The target is universal stress protein A (UspA).

Target sequence: MNKKKILVPIDGTERSMHSLEFIKGIFKKDEVEVEIMNVKELVFIDGISLAEEIKNSENLGRRILDKAAEIMGEYDVKVHFTFGYPGDEIIRKAKEDNVDFIVMTKSTKKGLTRMIGSVTASVVKQAKCIVMIVPE

Starting nanobody sequence: QVQLQESGGGLVQAGGSLRLSCAASGSTSGIFVMGWYRQAPGKEREFVAAIISNGFAIYRDSVKGRFTISRDNAKNTVYLQMNSLKPEDTAVYYCAALRRDPGHLYMYWGQGTQVTVSS

Predicted structure:
Amino acid sequence: MNKKKILVPIDGTERSMHSLEFIKGIFKKDEVEVEIMNVKELVFIDGISLAEEIKNSENLGRRILDKAAEIMGEYDVKVHFTFGYPGDEIIRKAKEDNVDFIVMTKSTKKGLTRMIGSVTASVVKQAKCIVMIVPE
Amino acid sequence: QVQLQESGGGLVQAGGSLRLSCAASGSTSGIFVMGWYRQAPGKEREFVAAIISNGFAIYRDSVKGRFTISRDNAKNTVYLQMNSLKPEDTAVYYCAALRRDPGHLYMYWGQGTQVTVSS
Repeated sequence: MNKKKILVPIDGTERSMHSLEFIKGIFKKDEVEVEIMNVKELVFIDGISLAEEIKNSENLGRRILDKAAEIMGEYDVKVHFTFGYPGDEIIRKAKEDNVDFIVMTKSTKKGLTRMIGSVTASVVKQAKCIVMIVPE
Repeated sequence: QVQLQESGGGLVQAGGSLRLSCAASGSTSGIFVMGWYRQAPGKEREFVAAIISNGFAIYRDSVKGRFTISRDNAKNTVYLQMNSLKPEDTAVYYCAALRRDPGHLYMYWGQGTQVTVSS
């Protein structure tokens, strides 16, 4: 049986988790292999050591991915955390793993979700596979 | 135990270029970030640039567009290409590496290399 490979970028907001519920609503667990990814754009913050910022970012990413994996329940799930520019890393991972679909939200909430809005646009422009945009 | 050896410092005219190198040796398994800090006389050591093992780089704002950091993971070596140098870039440049051990991040420092930019 040839399962479909789905890449699901998330940022830890409730809206990004809607992509997971969307998948559960349209695919059966034996039809898909889901890879959930979180990308942190590491920046220099004055007054915080780089080592501390990296550790905090990785710990937060792990918690986000663990929560997302719990939402998927018995689905075949892998998790992936990395540093980088989200659009670039999503496209790189999709190519590396030869995914069939990218599923992401179009959310544009202020702060980090504003960055995800531009990330969605970048992914749609560059992807070589089907990109599914979950409206909310 | 990690040892860091910088090279490539020197004296250069404003507008010029230098390329710094830093090679890591010793217990290099687990090094996932390498980078550069600098310290001018009478000032605190400040972050310049760092690069993660996956190639993602971060820069201090004042050097973006002028400095480029790169990494050869096989050689555990980081490079800093410094272009359009200004007198305010004059400092001792220190290589830094972060090694991940279970539950801990360890920061290692080189001895430093002098970069002097004359007017």

All structures and effects described here come from computational prediction of the interface, not from measurement.

## Candidate 1: I52->R and L98->S

With the binder changes I52->R and L98->S (numbered sequentially along the chain), the predicted grip on the target is far looser than before. In the parent sequence, the best design so far, I52 of CDR2 rests against target F83, and L98 of CDR3 against target L50 and A51. The candidate cannot be placed reliably, so its contacts are unknown. Both changes put polar groups at hydrophobic contacts, and either could be responsible.

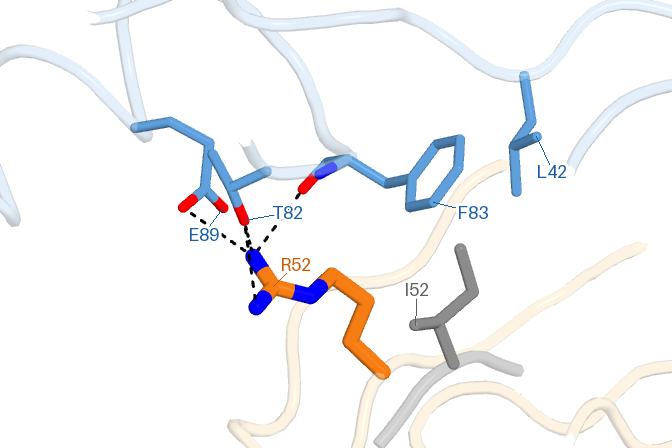
I52->R, with the old side chain in gray, the new one in orange, and target L42, T82, F83 and E89 in blue. Only one of the repeated predictions is pictured each time, with dashes for its possible hydrogen bonds; a bond that most other predictions lack is treated as absent in the text.

## Candidate 2: N54->I

When N54->I is present in CDR2, the binder's hold is expected to loosen sharply. The parent's N54 hydrogen-bonds to target T82 and the backbone of F83, both in a strand. No dependable arrangement emerges for the candidate, but an isoleucine side chain cannot form such bonds, which probably contributes to the loss.

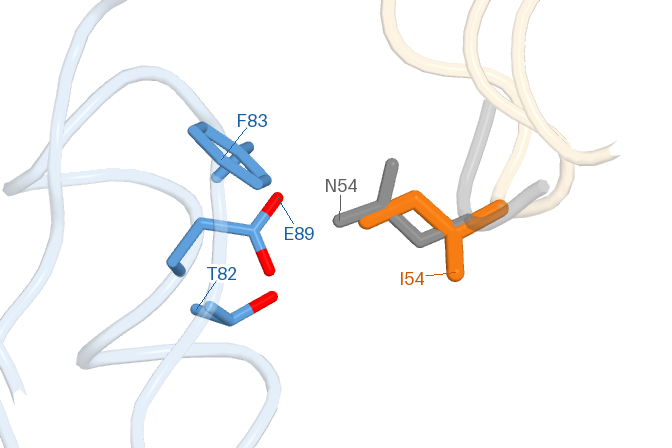
N54->I beside target T82, F83 and E89.

## Candidate 3: F56->L

What F56->L does, in essence, is reduce predicted binding. In CDR2, F56 lies against a broad target patch formed by E41, L42, F83, G84 and Y85. Where leucine would sit is uncertain. It keeps the hydrophobic character but lacks the flat ring, suggesting that this patch rewards an aromatic face.

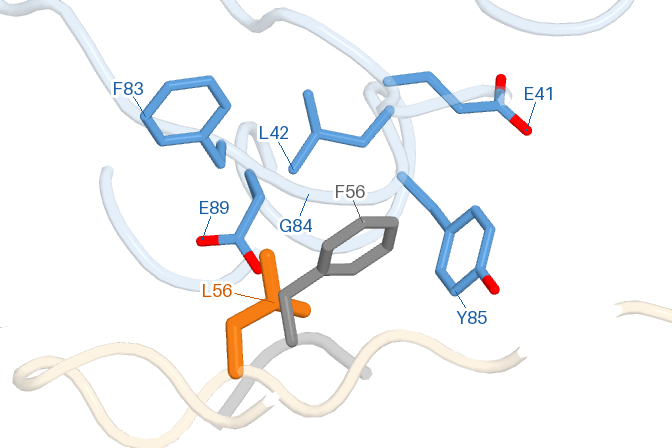
F56->L among target E41, L42, F83, G84 and Y85.

## Candidate 4: N54->E and F56->G

The variant carrying N54->E and F56->G has a looser modelled grip than the parent sequence. It gives up both the amide that bonds to the target strand and the ring beside it, and its binding position is unresolved. The penalty is nevertheless milder than for N54->I alone, a difference the contacts do not explain.

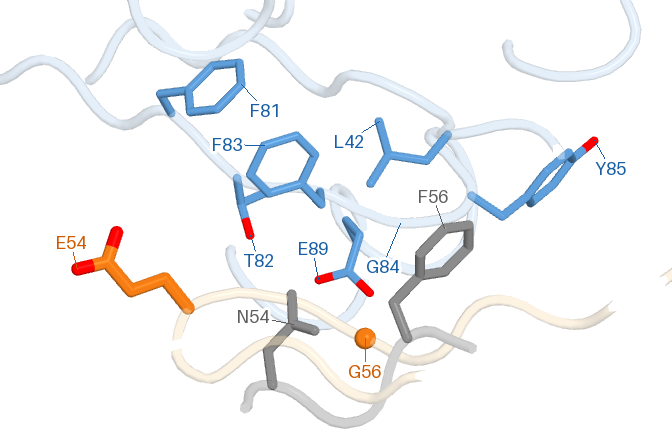
N54->E and F56->G with target L42, T82, F83, G84 and Y85.

## Candidate 5: I52->N

With I52->N in place, the binder's hold is predicted to loosen greatly. Asparagine is close to isoleucine in size, but offers a polar amide where the parent presents hydrocarbon to target F83. Although the new contacts cannot be assigned, this isolated change suggests that position 52 needs a nonpolar surface.

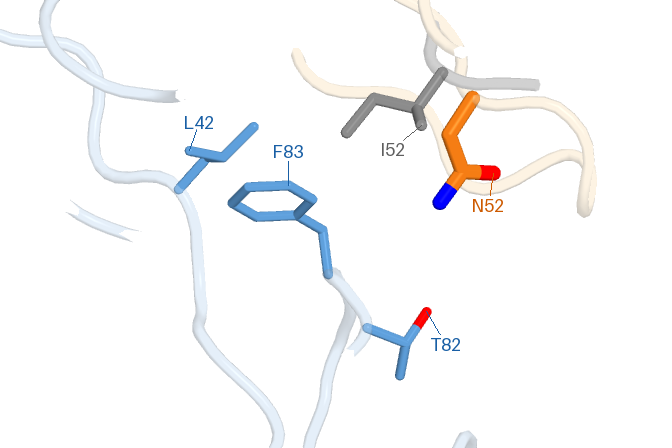
I52->N near target L42, T82 and F83.

## Candidate 6: V33->Y and L105->I

The effect of V33->Y with L105->I is a large reduction in computed binding. The parent's V33, in CDR1, only grazes target L50 and I54, while L105, in CDR3, leans on target A51. The candidate finds no well-defined seat. Tyrosine may be too bulky, or the branching of isoleucine may fit the target helix poorly, and the two effects cannot be separated.

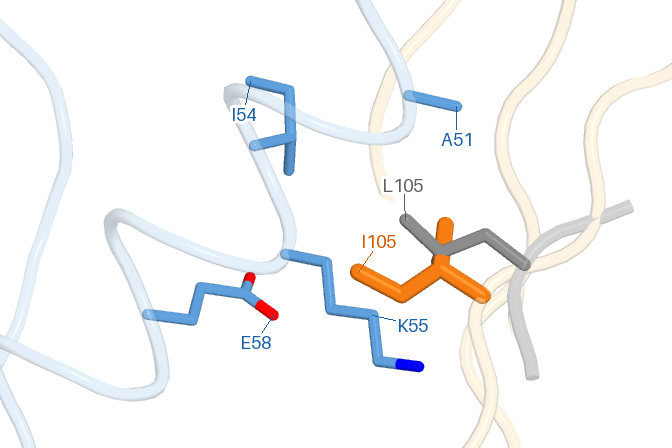
L105->I alongside target A51, I54, K55 and E58.

## Candidate 7: F56->V and L105->V

The F56->V and L105->V variant is predicted to grip more loosely than the parent sequence. Its placement is doubtful, but valine is smaller than either residue it replaces. It plausibly covers less of the patch around target F83 from position 56, and reaches less far toward target A51 from position 105.

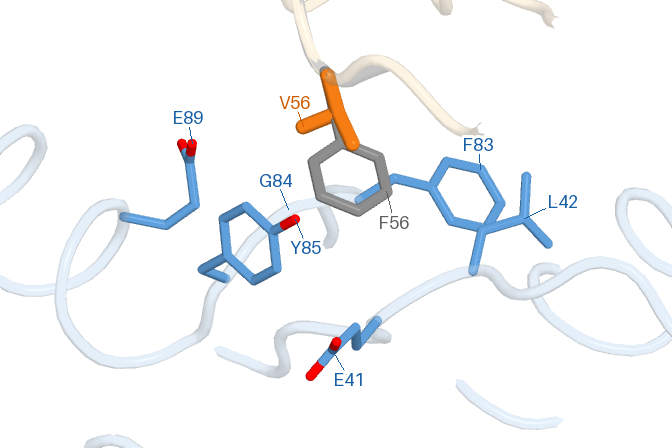
F56->V, laid onto the parent's pose, with target E41, L42, F83, G84 and Y85.

## Candidate 8: F56->E

Once F56->E is introduced, the expected hold on the target loosens. A carboxylate replaces the ring that lies against target L42, F83 and Y85, and it could also repel target E41. Without a trustworthy geometry the repulsion is conjecture, and since uncharged leucine also fares worse, losing the ring may be explanation enough.

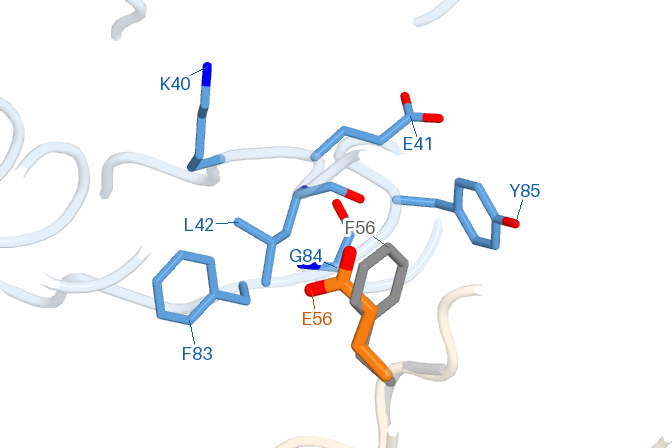
F56->E, superimposed on the parent's pose, with target K40, E41, L42, F83 and Y85.

## Candidate 9: F32->Y and L105->V

What F32->Y and L105->V do together is lower predicted binding. In the parent, F32 of CDR1 meets target I54, and L105 meets target A51. An added hydroxyl at the first site or a shorter side chain at the second could weaken these nonpolar contacts, but the modelled complex is too uncertain to say which.

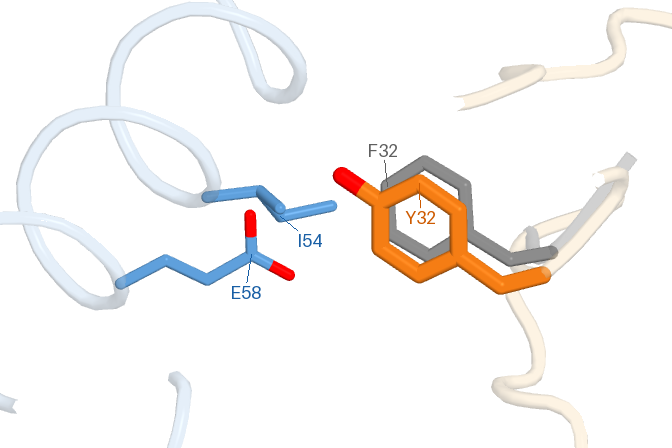
F32->Y next to target I54 and E58.

## Candidate 10: I52->T

The I52->T variant's computed grip is looser than before. Its contacts are undetermined, though the loss is smaller than with asparagine. Threonine retains the branched shape and a methyl group of isoleucine, so it may preserve part of the nonpolar surface that faces target F83.

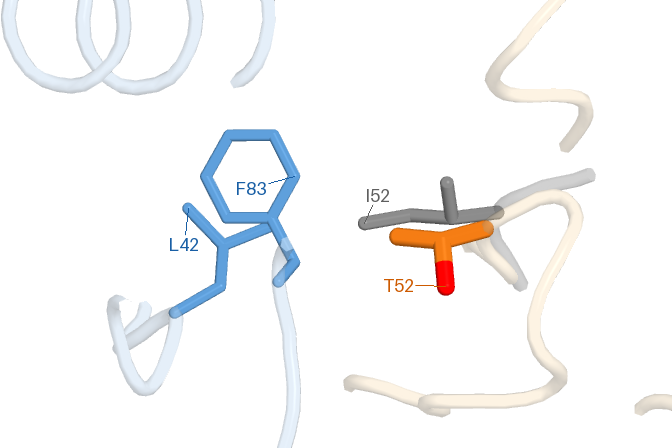
I52->T with target L42 and F83.

## Candidate 11: A50->R

Where A50->R is present, the binder's hold is predicted to loosen. The binder's A50, in CDR2, makes only glancing contact with target L50. No clear binding mode is found with arginine, whose length and charge are probably hard to accommodate beside that leucine. The starting design remains the parent sequence.

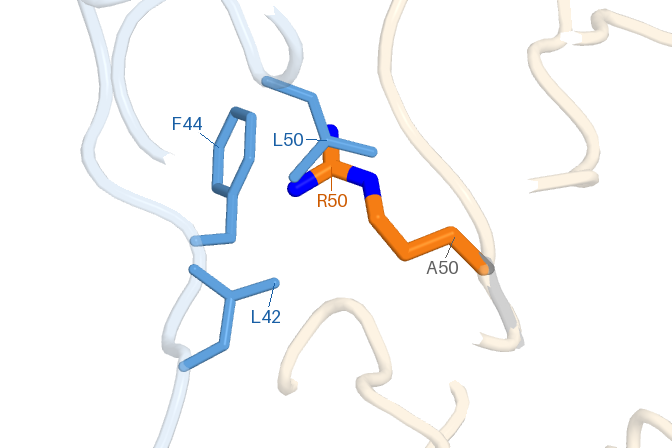
A50->R, overlaid on the parent's pose, with target L42, F44 and L50.

## Candidate 12: I52->F

What I52->F does is boost predicted binding by a wide margin. Whereas isoleucine engages only target F83, phenylalanine keeps that contact and also reaches target L42 and I54. The larger ring appears to fill a hydrophobic space where a strand, a loop and a helix converge, consistent with the poor showing of polar residues here. This candidate becomes the parent sequence.

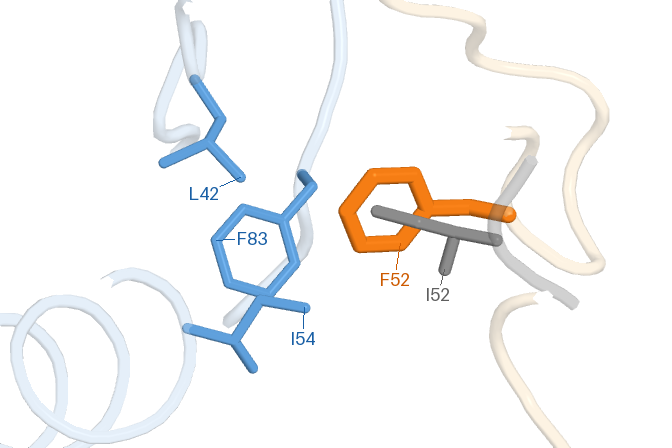
I52->F amid target L42, I54 and F83.

## Candidate 13: Y59->F and R100->I

The variant with Y59->F and R100->I has a looser predicted grip than its new parent. In CDR3, R100 forms a salt bridge with target E58, whereas isoleucine makes no lasting contact. Position 59, in CDR2, brushes target F44 with either ring, so the lost charge pair is the likelier cause. Elsewhere, the binder's F52 also loses its contact with target L42.

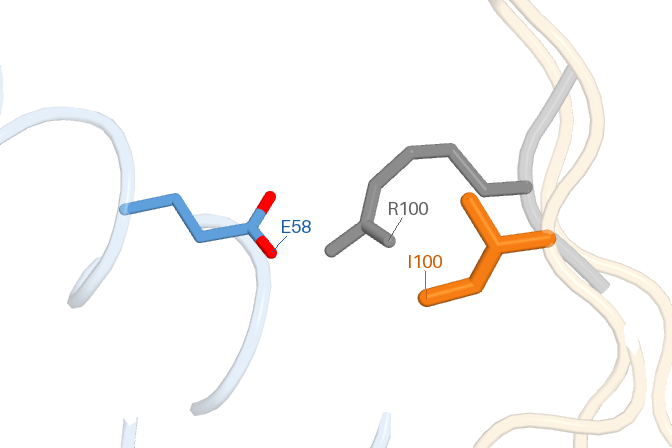
R100->I with target E58.

## Candidate 14: F52->W and I58->W

With both F52->W and I58->W present, the modelled hold loosens drastically. The parent's F52 fits among target L42, I54 and F83, and its CDR2 neighbor I58 also presses on L42. The candidate has no reliable orientation. Two tryptophans may overcrowd the space around that leucine, although neither is tested alone.

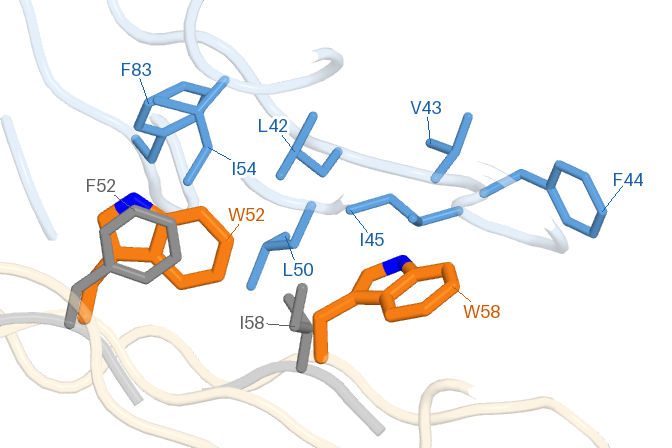
F52->W and I58->W with target L42, F44, L50, I54 and F83.

## Candidate 15: F32->Q and Y59->V

The joint effect of F32->Q and Y59->V is to reduce expected binding. Glutamine does not maintain the contact that F32 makes with target I54, and valine loses the light touch of Y59 on target F44. The ring at position 32 makes the more substantial contact and may be the greater loss, but both changes could contribute.

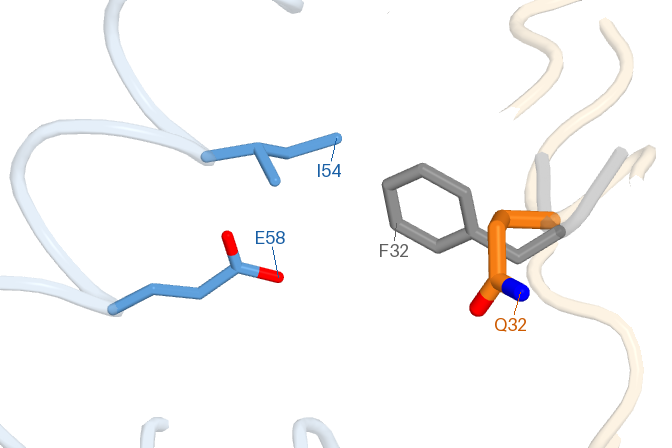
F32->Q beside target I54 and E58.

## Candidate 16: A57->P and H104->D

The variant combining A57->P and H104->D has a tighter predicted grip than before. In CDR3, H104 has no stable partner, but aspartate forms a salt bridge with target K55, and the adjacent binder residue L105 gains contact with target I54. Position 57 skims target Y85 before and after, though proline might stiffen CDR2. The salt bridge is the more visible explanation, yet neither change is isolated. Both pass into the parent sequence.

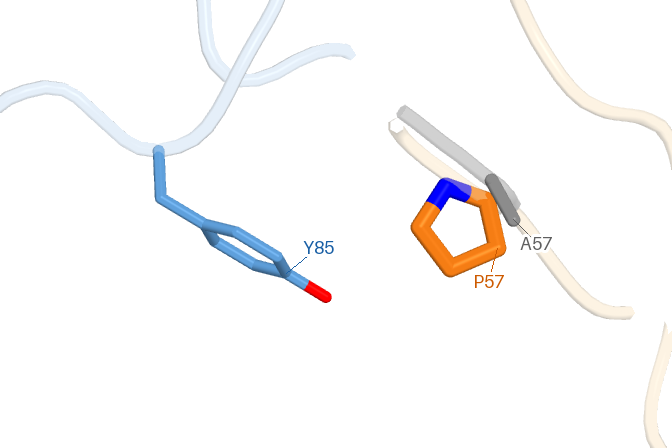
A57->P near target Y85.

## Candidate 17: Y59->F

With Y59->F alone, the binder's hold is predicted to stay about the same. Either ring makes only marginal contact with target F44, so the hydroxyl seems dispensable. This supports the inference that R100->I causes the loss in candidate 13. The parent sequence keeps Y59.

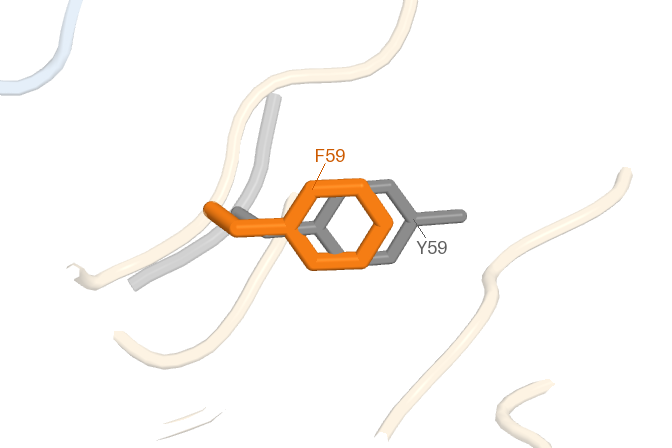
Y59->F, with no target residue close enough to be drawn.

## Candidate 18: R100->L and D104->S

What R100->L and D104->S do is reduce computed binding severely. Leucine merely brushes target E58, and serine has no persistent contact, so the salt bridges to target E58 and K55 both disappear. The individual costs are unknown, but the result suggests that charge pairing along this helix matters. Neither change is kept.

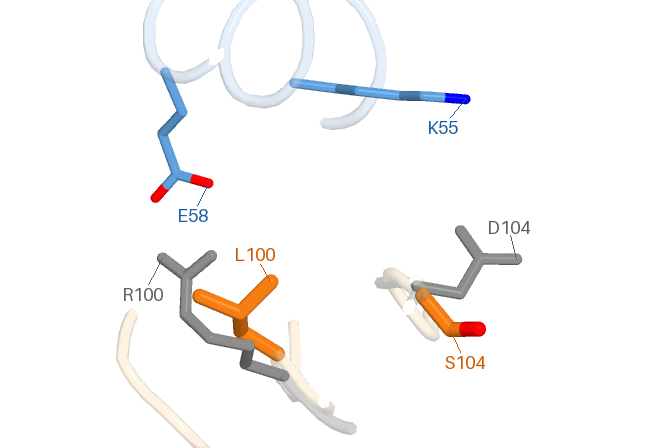
R100->L and D104->S with target K55 and E58.

## The resulting design

The best design overall is candidate 16, which carries I52->F, A57->P and H104->D. Its interface is modelled with confidence, and its predicted binding is far better than that of the starting design.

Final sequence: QVQLQESGGGLVQAGGSLRLSCAASGSTSGIFVMGWYRQAPGKEREFVAAIFSNGFPIYRDSVKGRFTISRDNAKNTVYLQMNSLKPEDTAVYYCAALRRDPGDLYMYWGQGTQVTVSS

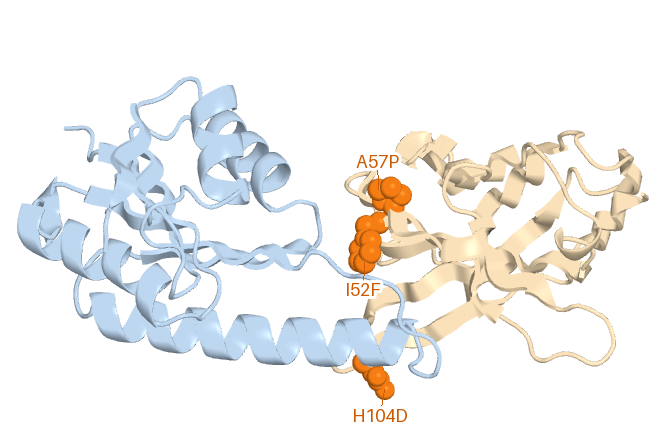
The final complex, with the target in pale blue, the binder in pale orange, and the side chains that differ from the start as orange spheres.

The predictions favor a binder that covers the target surface around L42 and F83 with hydrophobic CDR2 side chains. Phenylalanine is the best residue tried at position 52, where it spans target L42, I54 and F83, and at position 56, where it covers target E41, L42 and F83 through Y85. Beside them, the binder's I58 contacts target L42, and its N54 supplies a hydrogen bond to the backbone of target F83.

Along the target helix, the favored arrangement combines nonpolar contact with complementary charge. Binder F32, L98 and L105 together cover target A51 and I54, while a positive side chain at 100 pairs with target E58 and a negative one at 104 with target K55. In the framework, F47 rests on target F44 and R60 pairs with target D46, although neither is varied.

The predictions disfavor polar residues at binder position 52, loss of the ring at 56, isoleucine at 54 and arginine at 50. From paired changes, they also argue against tryptophans at both 52 and 58, and against removing the CDR3 charges that complement the helix.